A binder for this site has to cover a largely nonpolar patch of helix while accommodating the charged side chains and exposed backbone around it. The target is a putative bacterial pterin-4-alpha-carbinolamine dehydratase, and the binder is a helical miniprotein of 65 residues.

Target sequence: MTHIHPLRCASRACSEHEHDRRRGDGVKSGEQDLAAEHCHPLRGRQHAIDPPQAAALLDQLPGWQIDATGVLRKEFGFSSYTAAVLFVNVVAGLAERENHHPDLEVGYGRVIVRYSTHDVGGLSRNDFVCAAKVEALARI

Starting binder: MSEEEKIDRKLIKLIKKIFRVFPDEYDPEVPYNLVELLSKRLGVPVDKLWERFKELYKEEKKKRQ

Folding the sequences together gives this model.
């Protein structure tokens, strides 16, 4: 009954036990879909996401974490090196379109995606928007 | 369901994700890379998958107009 999003996005069907609905219903149907938002230029610390807000946004991003350096990151697994590199190209295309770029670490069968926003000195909403877009595209 | 119908379902799912993530416009490099990744997962030649993707993409775009 464990429903986790495996790091391997390839072949395995991901079952979330949480379909969560709060419908039960208090659906958060008014909750914004981060993956459908658009990144915007942000400058200044007033755009940095404070820890309570970051925790709330992170709840929408299963498998993502904010590490000890304050970076929003997730590791994705793949069945081959070339699958990992193809995923890097997907993330790169997204980054260019949104004009918001992660750092990427590529190894055999894995990609680590790391978001932060230098111009706000931490995490901005753009980091969470782009992480949600990466998450949506990773689940093919 | 036929193998071809299963492929179509996966492509339609992918196309809907593309419209969700890129609501304003299509970026041709991202969809091709995604179709390549799906090609490796399914064991289907990318050229065949891409031609079918383009057909289904046009159909899905019409539904959204």
């Amino acid at each position: 009954m464990t429903h986790i999003h495996p790091l391997r996005c390839a072949s395995r069907a991901c079952s979330e036990h949480e379909h969560d609905r709060r419908r039960g219903d208090g659906v958060k149907s008014g909750e914004q879909d981060l993956a459908a938002e658009h990144c915007h230029p942000l400058r200044g610390r007033q755009h940095a996401i404070d820890p309570p807000q970051a925790a709330a946004l992170l709840d929408q991003l299963p498998g993502w974490q904010i590490d000890a350096t304050g970076v929003l990151r997730k590791e994705f697994g793949f069945s081959s090196y070339t699958a990992a590199v193809l995923f890097v190209n997907v993330v790169a295309g997204l980054a260019e379109r949104e004009n918001h770029h992660p750092d990427l670490e590529v190894g055999y069968g894995r990609v680590i995606v790391r978001y932060s926003t230098h111009d706000v000195g931490g995490l901005s909403r753009n980091d969470f928007v782009c992480a949600a877009k990466v998450e949506a595209l990773a689940r093919i | 369901m036929s193998e071809e119908e299963k492929i179509d379902r996966k492509l339609i799912k992918l196309i809907k994700k593309i419209f969700r993530v890129f609501p304003d416009e299509y970026d041709p490099e991202v969809p091709y890379n995604l179709v390549e990744l799906l090609s490796k997962r399914l064991g289907v030649p990318v050229d065949k998958l891409w031609e079918r993707f383009k057909e289904l993409y046009k159909e899905e775009k019409k539904k959204r107009q």

All structures and effects on binding here come from a prediction model, not from the bench. Each trial makes swaps in the parent, the best binder so far, which stays the parent unless a replacement is stated.

Trial 1 changes P to V at position 23 and D to A at position 24, in the loop after the binder's first helix. P23 grazes target A36, and D24 has no lasting partner. The pair is predicted to impair binding severely. The model cannot place the variant with confidence. Since neither old residue touches much, a change in loop shape is a plausible cause.

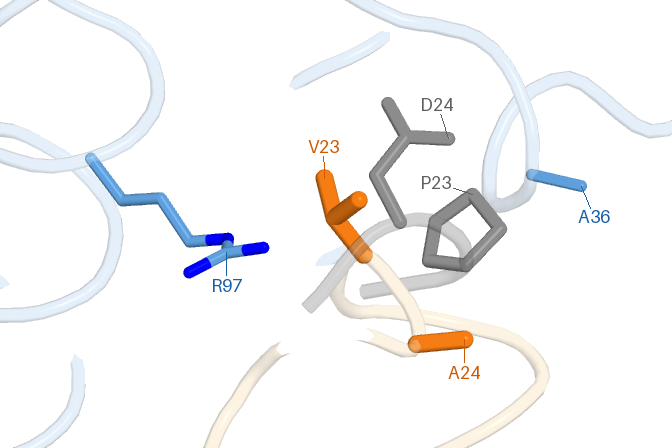
P to V at 23 and D to A at 24 near target A36 and R97, with old side chains gray, new ones orange and target residues blue. Each close-up shows one of several predicted models, with close polar atoms joined by dashes; the description keeps to bonds found in a majority of the models.

Trial 2 changes Y to F at loop position 26 and R to K at position 41, in the second helix. Y26 brushes target R97, while R41 lies against target I140 and hydrogen-bonds to its backbone. Predicted affinity is higher, and this variant becomes the parent. The binder shifts, F26 packs against R97, and K41 keeps the arginine's contacts. Shedding the hydroxyl may let the ring settle closer, though neither swap is tested alone.

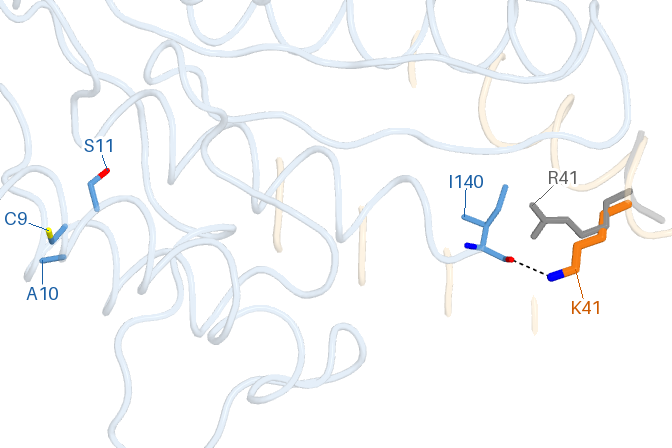
R to K at 41, with target C9, A10, S11 and I140.

Trial 3 changes K to N at position 17, in the first helix, and V to I at position 30, in the second. K17 hydrogen-bonds to the backbone of target R139, and V30 rests on target G93. The calculation disfavors the pair. N17 bonds to the backbone of target A136 instead, I30 stays on G93, and binder L14 takes over from L37 against target I140. A larger residue over the glycine may nudge the helix out of place.

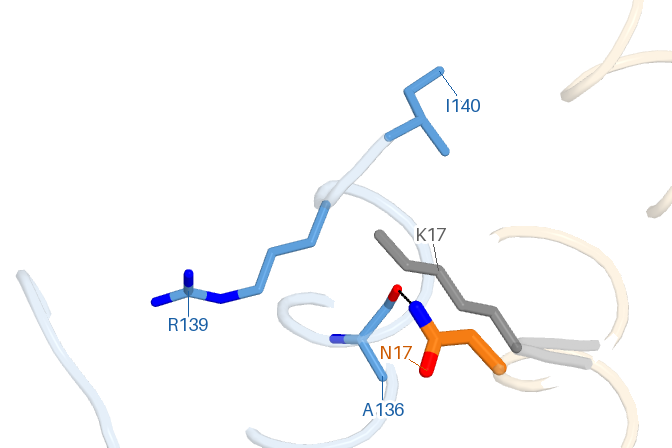
K to N at 17, with target A136, R139 and I140.

Trial 4 makes three swaps in the second helix: P to E at position 28, E to Q at 36 and L to I at 37. P28 is free of the target, E36 leans on target L86, and L37 covers target A83, L86, F87 and I140. Predicted affinity is essentially unchanged, so the parent stays. E28 is also free, Q36 keeps L86, and I37 loses only A83. Side chains of similar size seem able to do much the same work here.

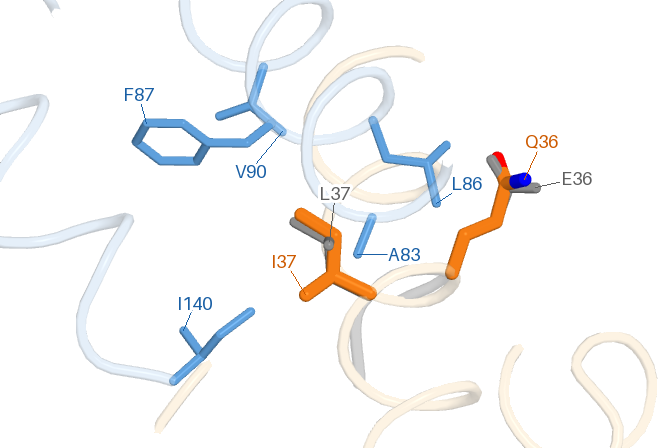
L to I at 37 and E to Q at 36, with target A83, L86, F87, V90 and I140.

Trial 5 changes R to Q at position 20, in the first helix, and V to I at position 30. R20 forms a salt bridge with target D33, and V30 sits on target G93. Together they are predicted to weaken binding greatly. Q20 hydrogen-bonds to D33 and touches target A35, while I30 keeps G93. Binder K17 loses its backbone bond and L37 leaves target I140. A neutral amide probably replaces the charge pair poorly, and isoleucine may add to the cost.

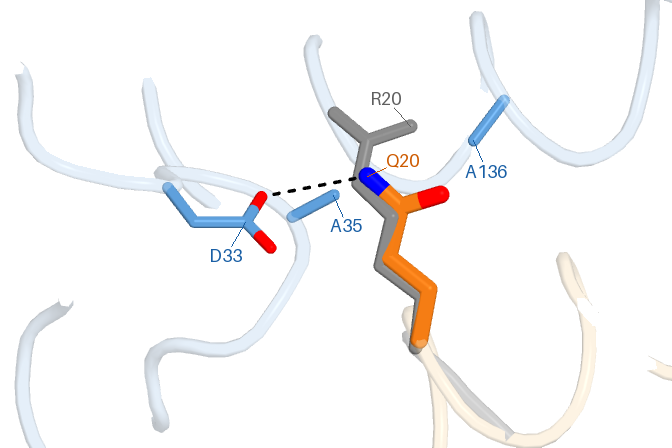
R to Q at 20, with target D33, A35 and A136.

Trial 6 changes N to H at position 33 and K to R at position 41, both in the second helix. N33 lightly touches target L86, N89 and V90, and K41 packs and bonds with target I140. The calculation shows no clear preference, and the parent is kept. H33 packs against N89 and V90, and R41 holds I140 as before, but binder F22 leaves target L137. Either long, positive side chain appears to serve at 41.

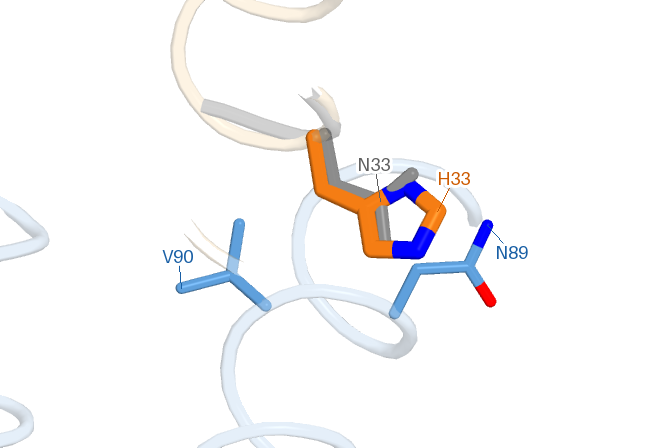
N to H at 33, with target N89 and V90.

Trial 7 changes R to D at position 20 and E to D at position 36. R20 pairs with target D33, and E36 lies against target L86. This is computed to be highly unfavorable. No reliable complex emerges. The likely problem is a negative charge facing D33 where a positive one stood, although the shorter side chain at 36 may also fall short of L86.

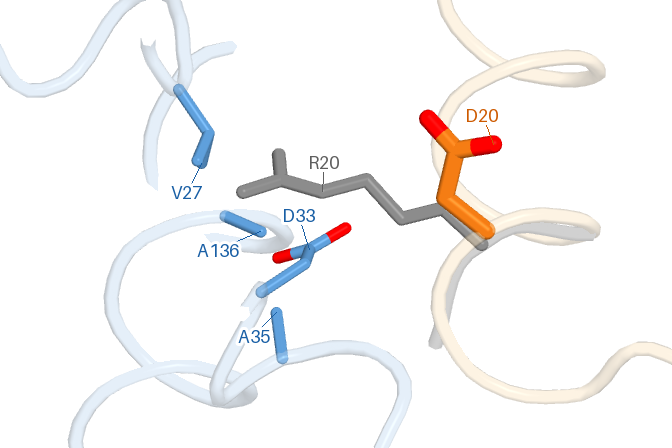
R to D at 20, with target V27, D33, A35 and A136.

Trial 8 changes K to L at position 40, in the second helix, along with K to L at 54 and K to F at 61, in the third. K40 hydrogen-bonds to target T82 and lies across T82, A83 and L86; the other lysines have no regular target contact. The set is predicted to improve binding, and all three swaps enter the new parent. L40 keeps the packing without the hydrogen bond, while L54 and F61 stay off the target. As the binder shifts, its R20 reaches target A35, its P23 and D24 meet target H38, and its F22 leaves target L137. Leucine plausibly suits this mostly nonpolar patch better than a charge, but the distant swaps may contribute.

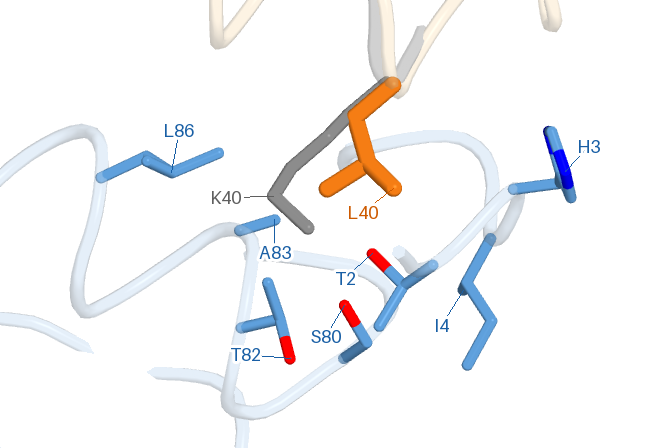
K to L at 40, with target S80, T82, A83 and L86 among the residues drawn.

Trial 9 changes R to Q at position 20 and P to E at position 28. R20 now touches target A35 as well as pairing with target D33, and P28 has no partner. Predicted affinity is lower. Q20 keeps A35 and hydrogen-bonds to D33, E28 meets target I4, H5 and P6, and binder K17 loses its bond to target R139. Because E28 was part of a neutral set in trial 4, the missing salt bridge is the stronger suspect.

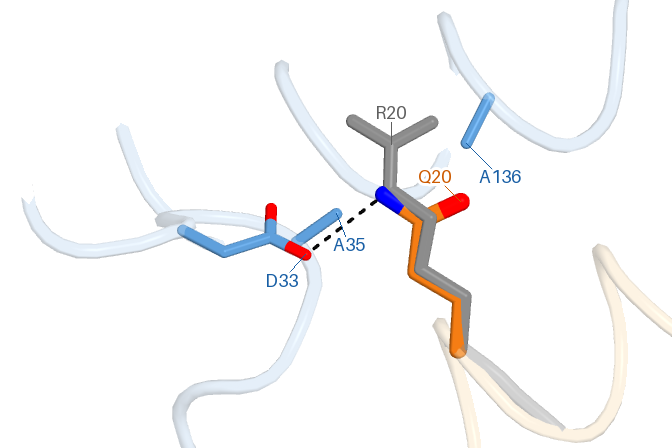
R to Q at 20, with target D33, A35 and A136.

Trial 10 changes I to V at position 12, R to Q at 20 and F to M at loop position 22. I12 is off the interface, R20 holds target D33 and A35, and F22 packs against target L94 and R97. The combination is predicted to weaken binding. V12 remains uninvolved, Q20 trades the salt bridge for a hydrogen bond, and M22 touches only R97. A new salt bridge from binder D27 to R97 apparently cannot offset the losses.

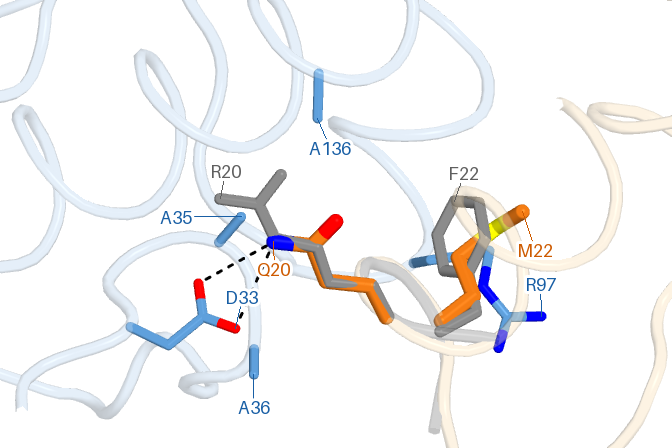
R to Q at 20 and F to M at 22, with target D33, A35, A36, R97 and A136.

Trial 11 changes K to N at position 17 and R to Q at position 20. In this parent K17 bonds to the backbone of target A136 and R139, and R20 pairs with target D33. The result is computed to be unfavorable. N17 preserves both backbone bonds, but Q20 leaves D33 for packing on target Q32 and A35. Losing positive charge in the first helix may matter even when hydrogen bonds survive.

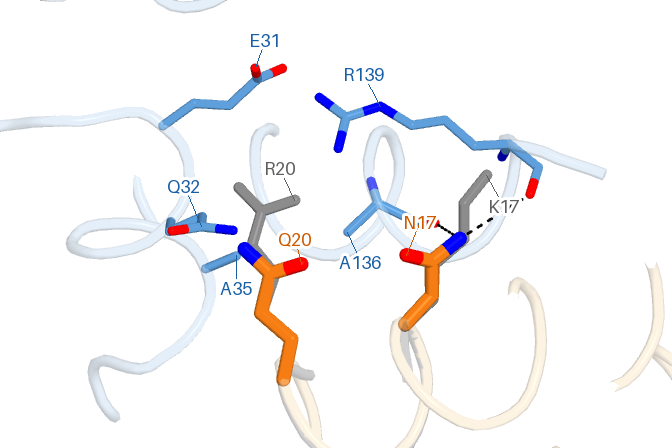
R to Q at 20 and K to N at 17, with target E31, Q32, A35, A136 and R139.

Trial 12 changes V to I at position 30 and N to D at position 33. V30 covers target G93, while N33 now packs against target N89 and V90 and bonds to the N89 backbone. The swaps are predicted to impair binding. I30 remains on G93, but the new aspartate loses the bond and only skims the surface. Unlike asparagine, its charged side chain cannot donate a hydrogen bond, which may explain the retreat. Isoleucine at 30 again accompanies a predicted loss, though never alone.

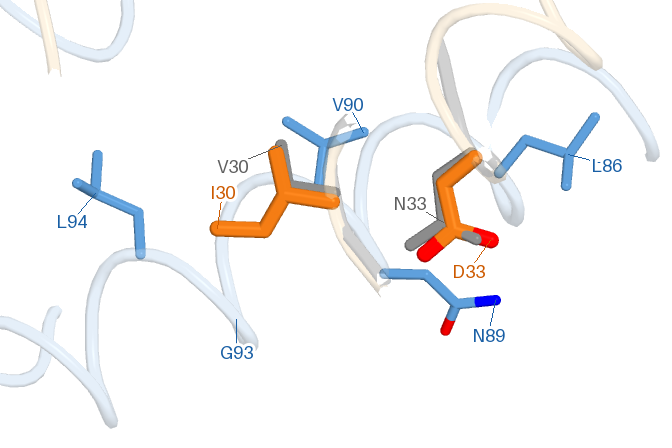
V to I at 30 and N to D at 33, with target L86, N89, V90, G93 and L94.

Trial 13 changes E to L at position 25 and D to G at position 27, both in the loop. E25 hydrogen-bonds through its backbone to target R97, which D27 brushes. Predicted affinity is much lower. The variant has no dependable placement. Removing acids beside an arginine could cost attraction, and glycine could loosen the loop that presents the backbone bond.

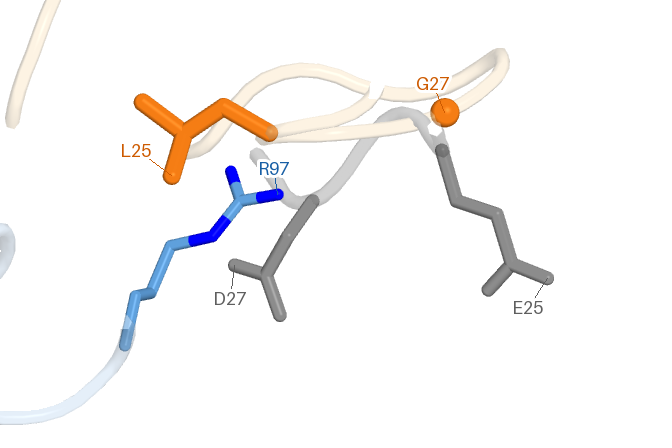
E to L at 25 and D to G at 27, with target R97.

Trial 14 changes L to I at position 14, F to Y at 22 and L to W at 34. L14 grazes target I140, F22 lies on target L94 and R97, and L34, in the second helix, packs against target V90 and L137. The calculation strongly disfavors this set. With no trustworthy complex to inspect, the cause is uncertain: tryptophan may overfill the leucine's space, or the tyrosine hydroxyl may be poorly accommodated.

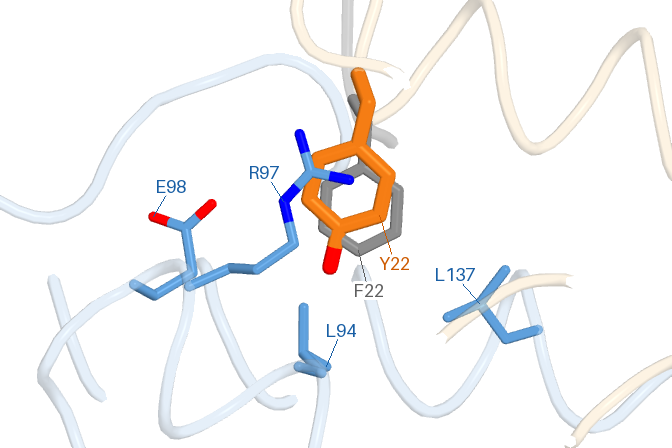
F to Y at 22, with target L94, R97, E98 and L137.

Trial 15 changes K to R at position 10, D to N at 24 and K to E at 58. D24 hydrogen-bonds to target H38, and neither lysine has a steady partner. These swaps are predicted to weaken binding. N24 only brushes H38, R10 grazes target I140, and E58 stays clear. Binder N33 also loses its backbone bond. The carboxylate may be a better partner for histidine than the amide is.

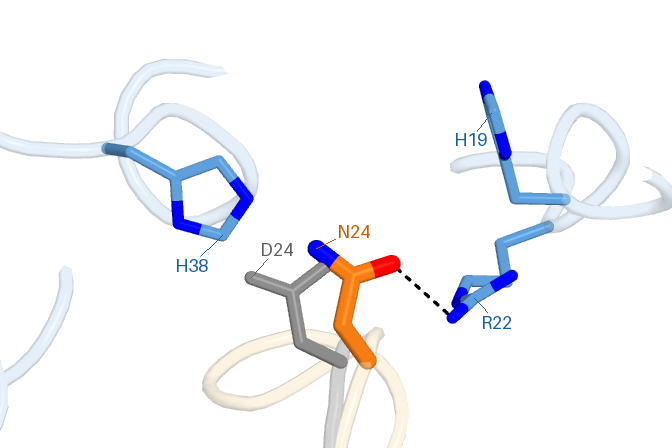
D to N at 24, with target H19, R22 and H38.

Trial 16 changes F to R at position 22 and L to R at position 38, in the second helix. F22 packs against target L94 and R97, and L38 just reaches target I140. Predicted affinity falls sharply. R38 gains a bond to the backbone of target R139, but binder R22 abandons L94 and puts its charge next to R97. Binder E25 loses its bond to that arginine too, so repulsion is a likely cause.

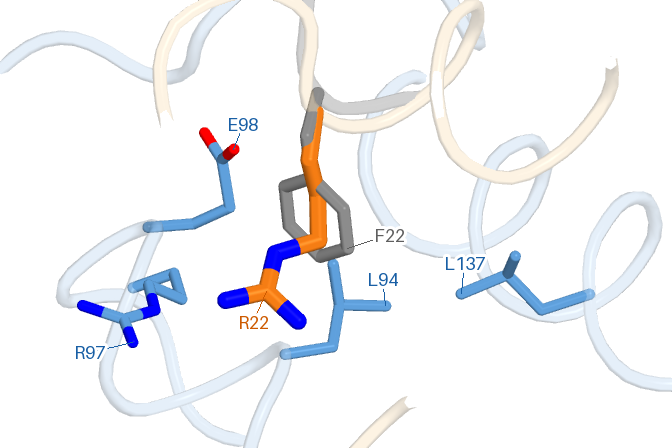
F to R at 22, with target L94, R97, E98 and L137.

Trial 17 changes D to I at position 24 and L to N at position 40. D24 bonds to target H38, and L40 covers target T82, A83 and L86. The pair is computed to be very unfavorable. I24 finds no partner, and N40 barely reaches L86. Each site probably gets the opposite of what suits it: a hydrocarbon replaces a hydrogen-bonding group, and a short amide replaces nonpolar cover.

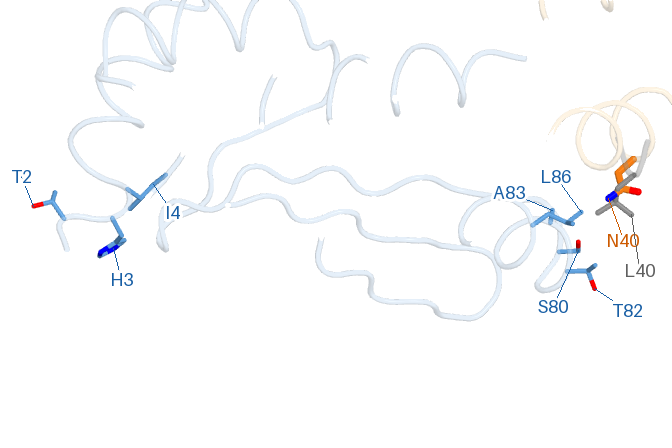
L to N at 40, with target S80, T82, A83 and L86 among the residues drawn.

Trial 18 changes K to Q at position 17 and E to H at position 29, in the second helix. K17 bonds to the backbone of target A136 and R139, and E29 skims target G93. The calculation disfavors the variant. Q17 makes only glancing contact, H29 makes none that lasts, and binder N33 comes away from target N89 and V90. Lysine's charged tip may suit the backbone carbonyls at this helix end better than a neutral amide.

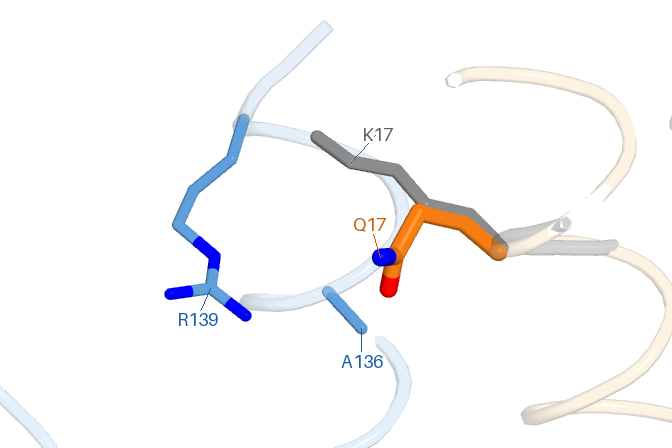
K to Q at 17, with target A136 and R139.

Trial 19 changes F to W at position 22, L to I at 34 and L to N at 38. F22 rests on target L94 and R97, L34 on target V90 and L137, and L38 grazes target I140. The set is predicted to impair binding greatly. Yet W22 adds L137 and a hydrogen bond to target E98, I34 keeps its partners, and N38 packs against I140. These local contacts do not explain the result. The larger ring may displace the loop, since binder P23 and D24 both lose target H38.

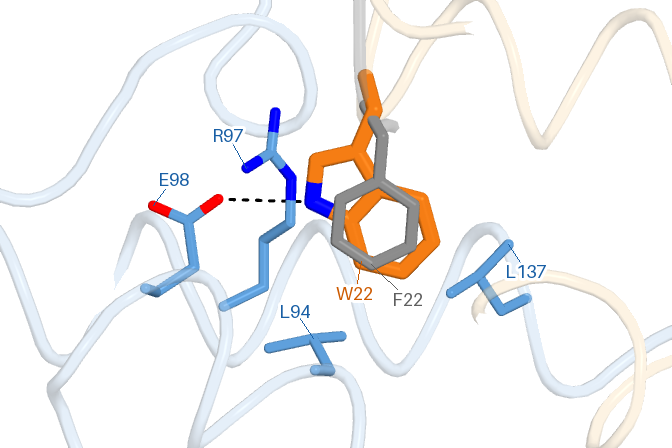
F to W at 22, with target L94, R97, E98 and L137.

The best design is the parent from trial 8, carrying F26, K41, L40, L54 and F61. Its modelled interface is confident, and its predicted affinity is much higher than that of the start.

Final binder: MSEEEKIDRKLIKLIKKIFRVFPDEFDPEVPYNLVELLSLKLGVPVDKLWERFLELYKEEFKKRQ

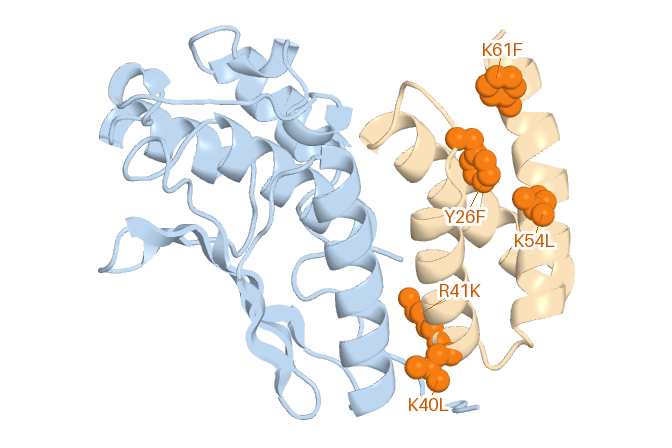
The whole final complex, with the target pale blue, the binder pale orange and side chains that differ from the start as orange spheres.

The predictions favor a nonpolar binder face held in place by specific polar contacts, although grouped swaps leave each position's share uncertain. Along the second helix, that means V30 over target G93, L34 on target V90 and L137, leucine or isoleucine at 37 on target L86, F87 and I140, and L40 across target T82, A83 and L86. Binder V21 packs against target K133 and L137, and phenylalanine is the preferred side chain at 22, against target L94 and R97.

Around this core, the predictions favor R20 for target D33, K17 for the backbone of target A136 and R139, and lysine or arginine at 41 for the backbone of target I140. Binder N33 bonds to the backbone of target N89, with histidine apparently tolerated. The loop fares best with P23 and D24 at target H38, and E25, F26 and D27 near target R97.

The calculations argue against removing the positive charge at 17 or 20, placing like charges beside target D33 or R97, stripping the loop of its acids, enlarging the side chains at 22, 30 or 34, and putting a short polar residue at 40.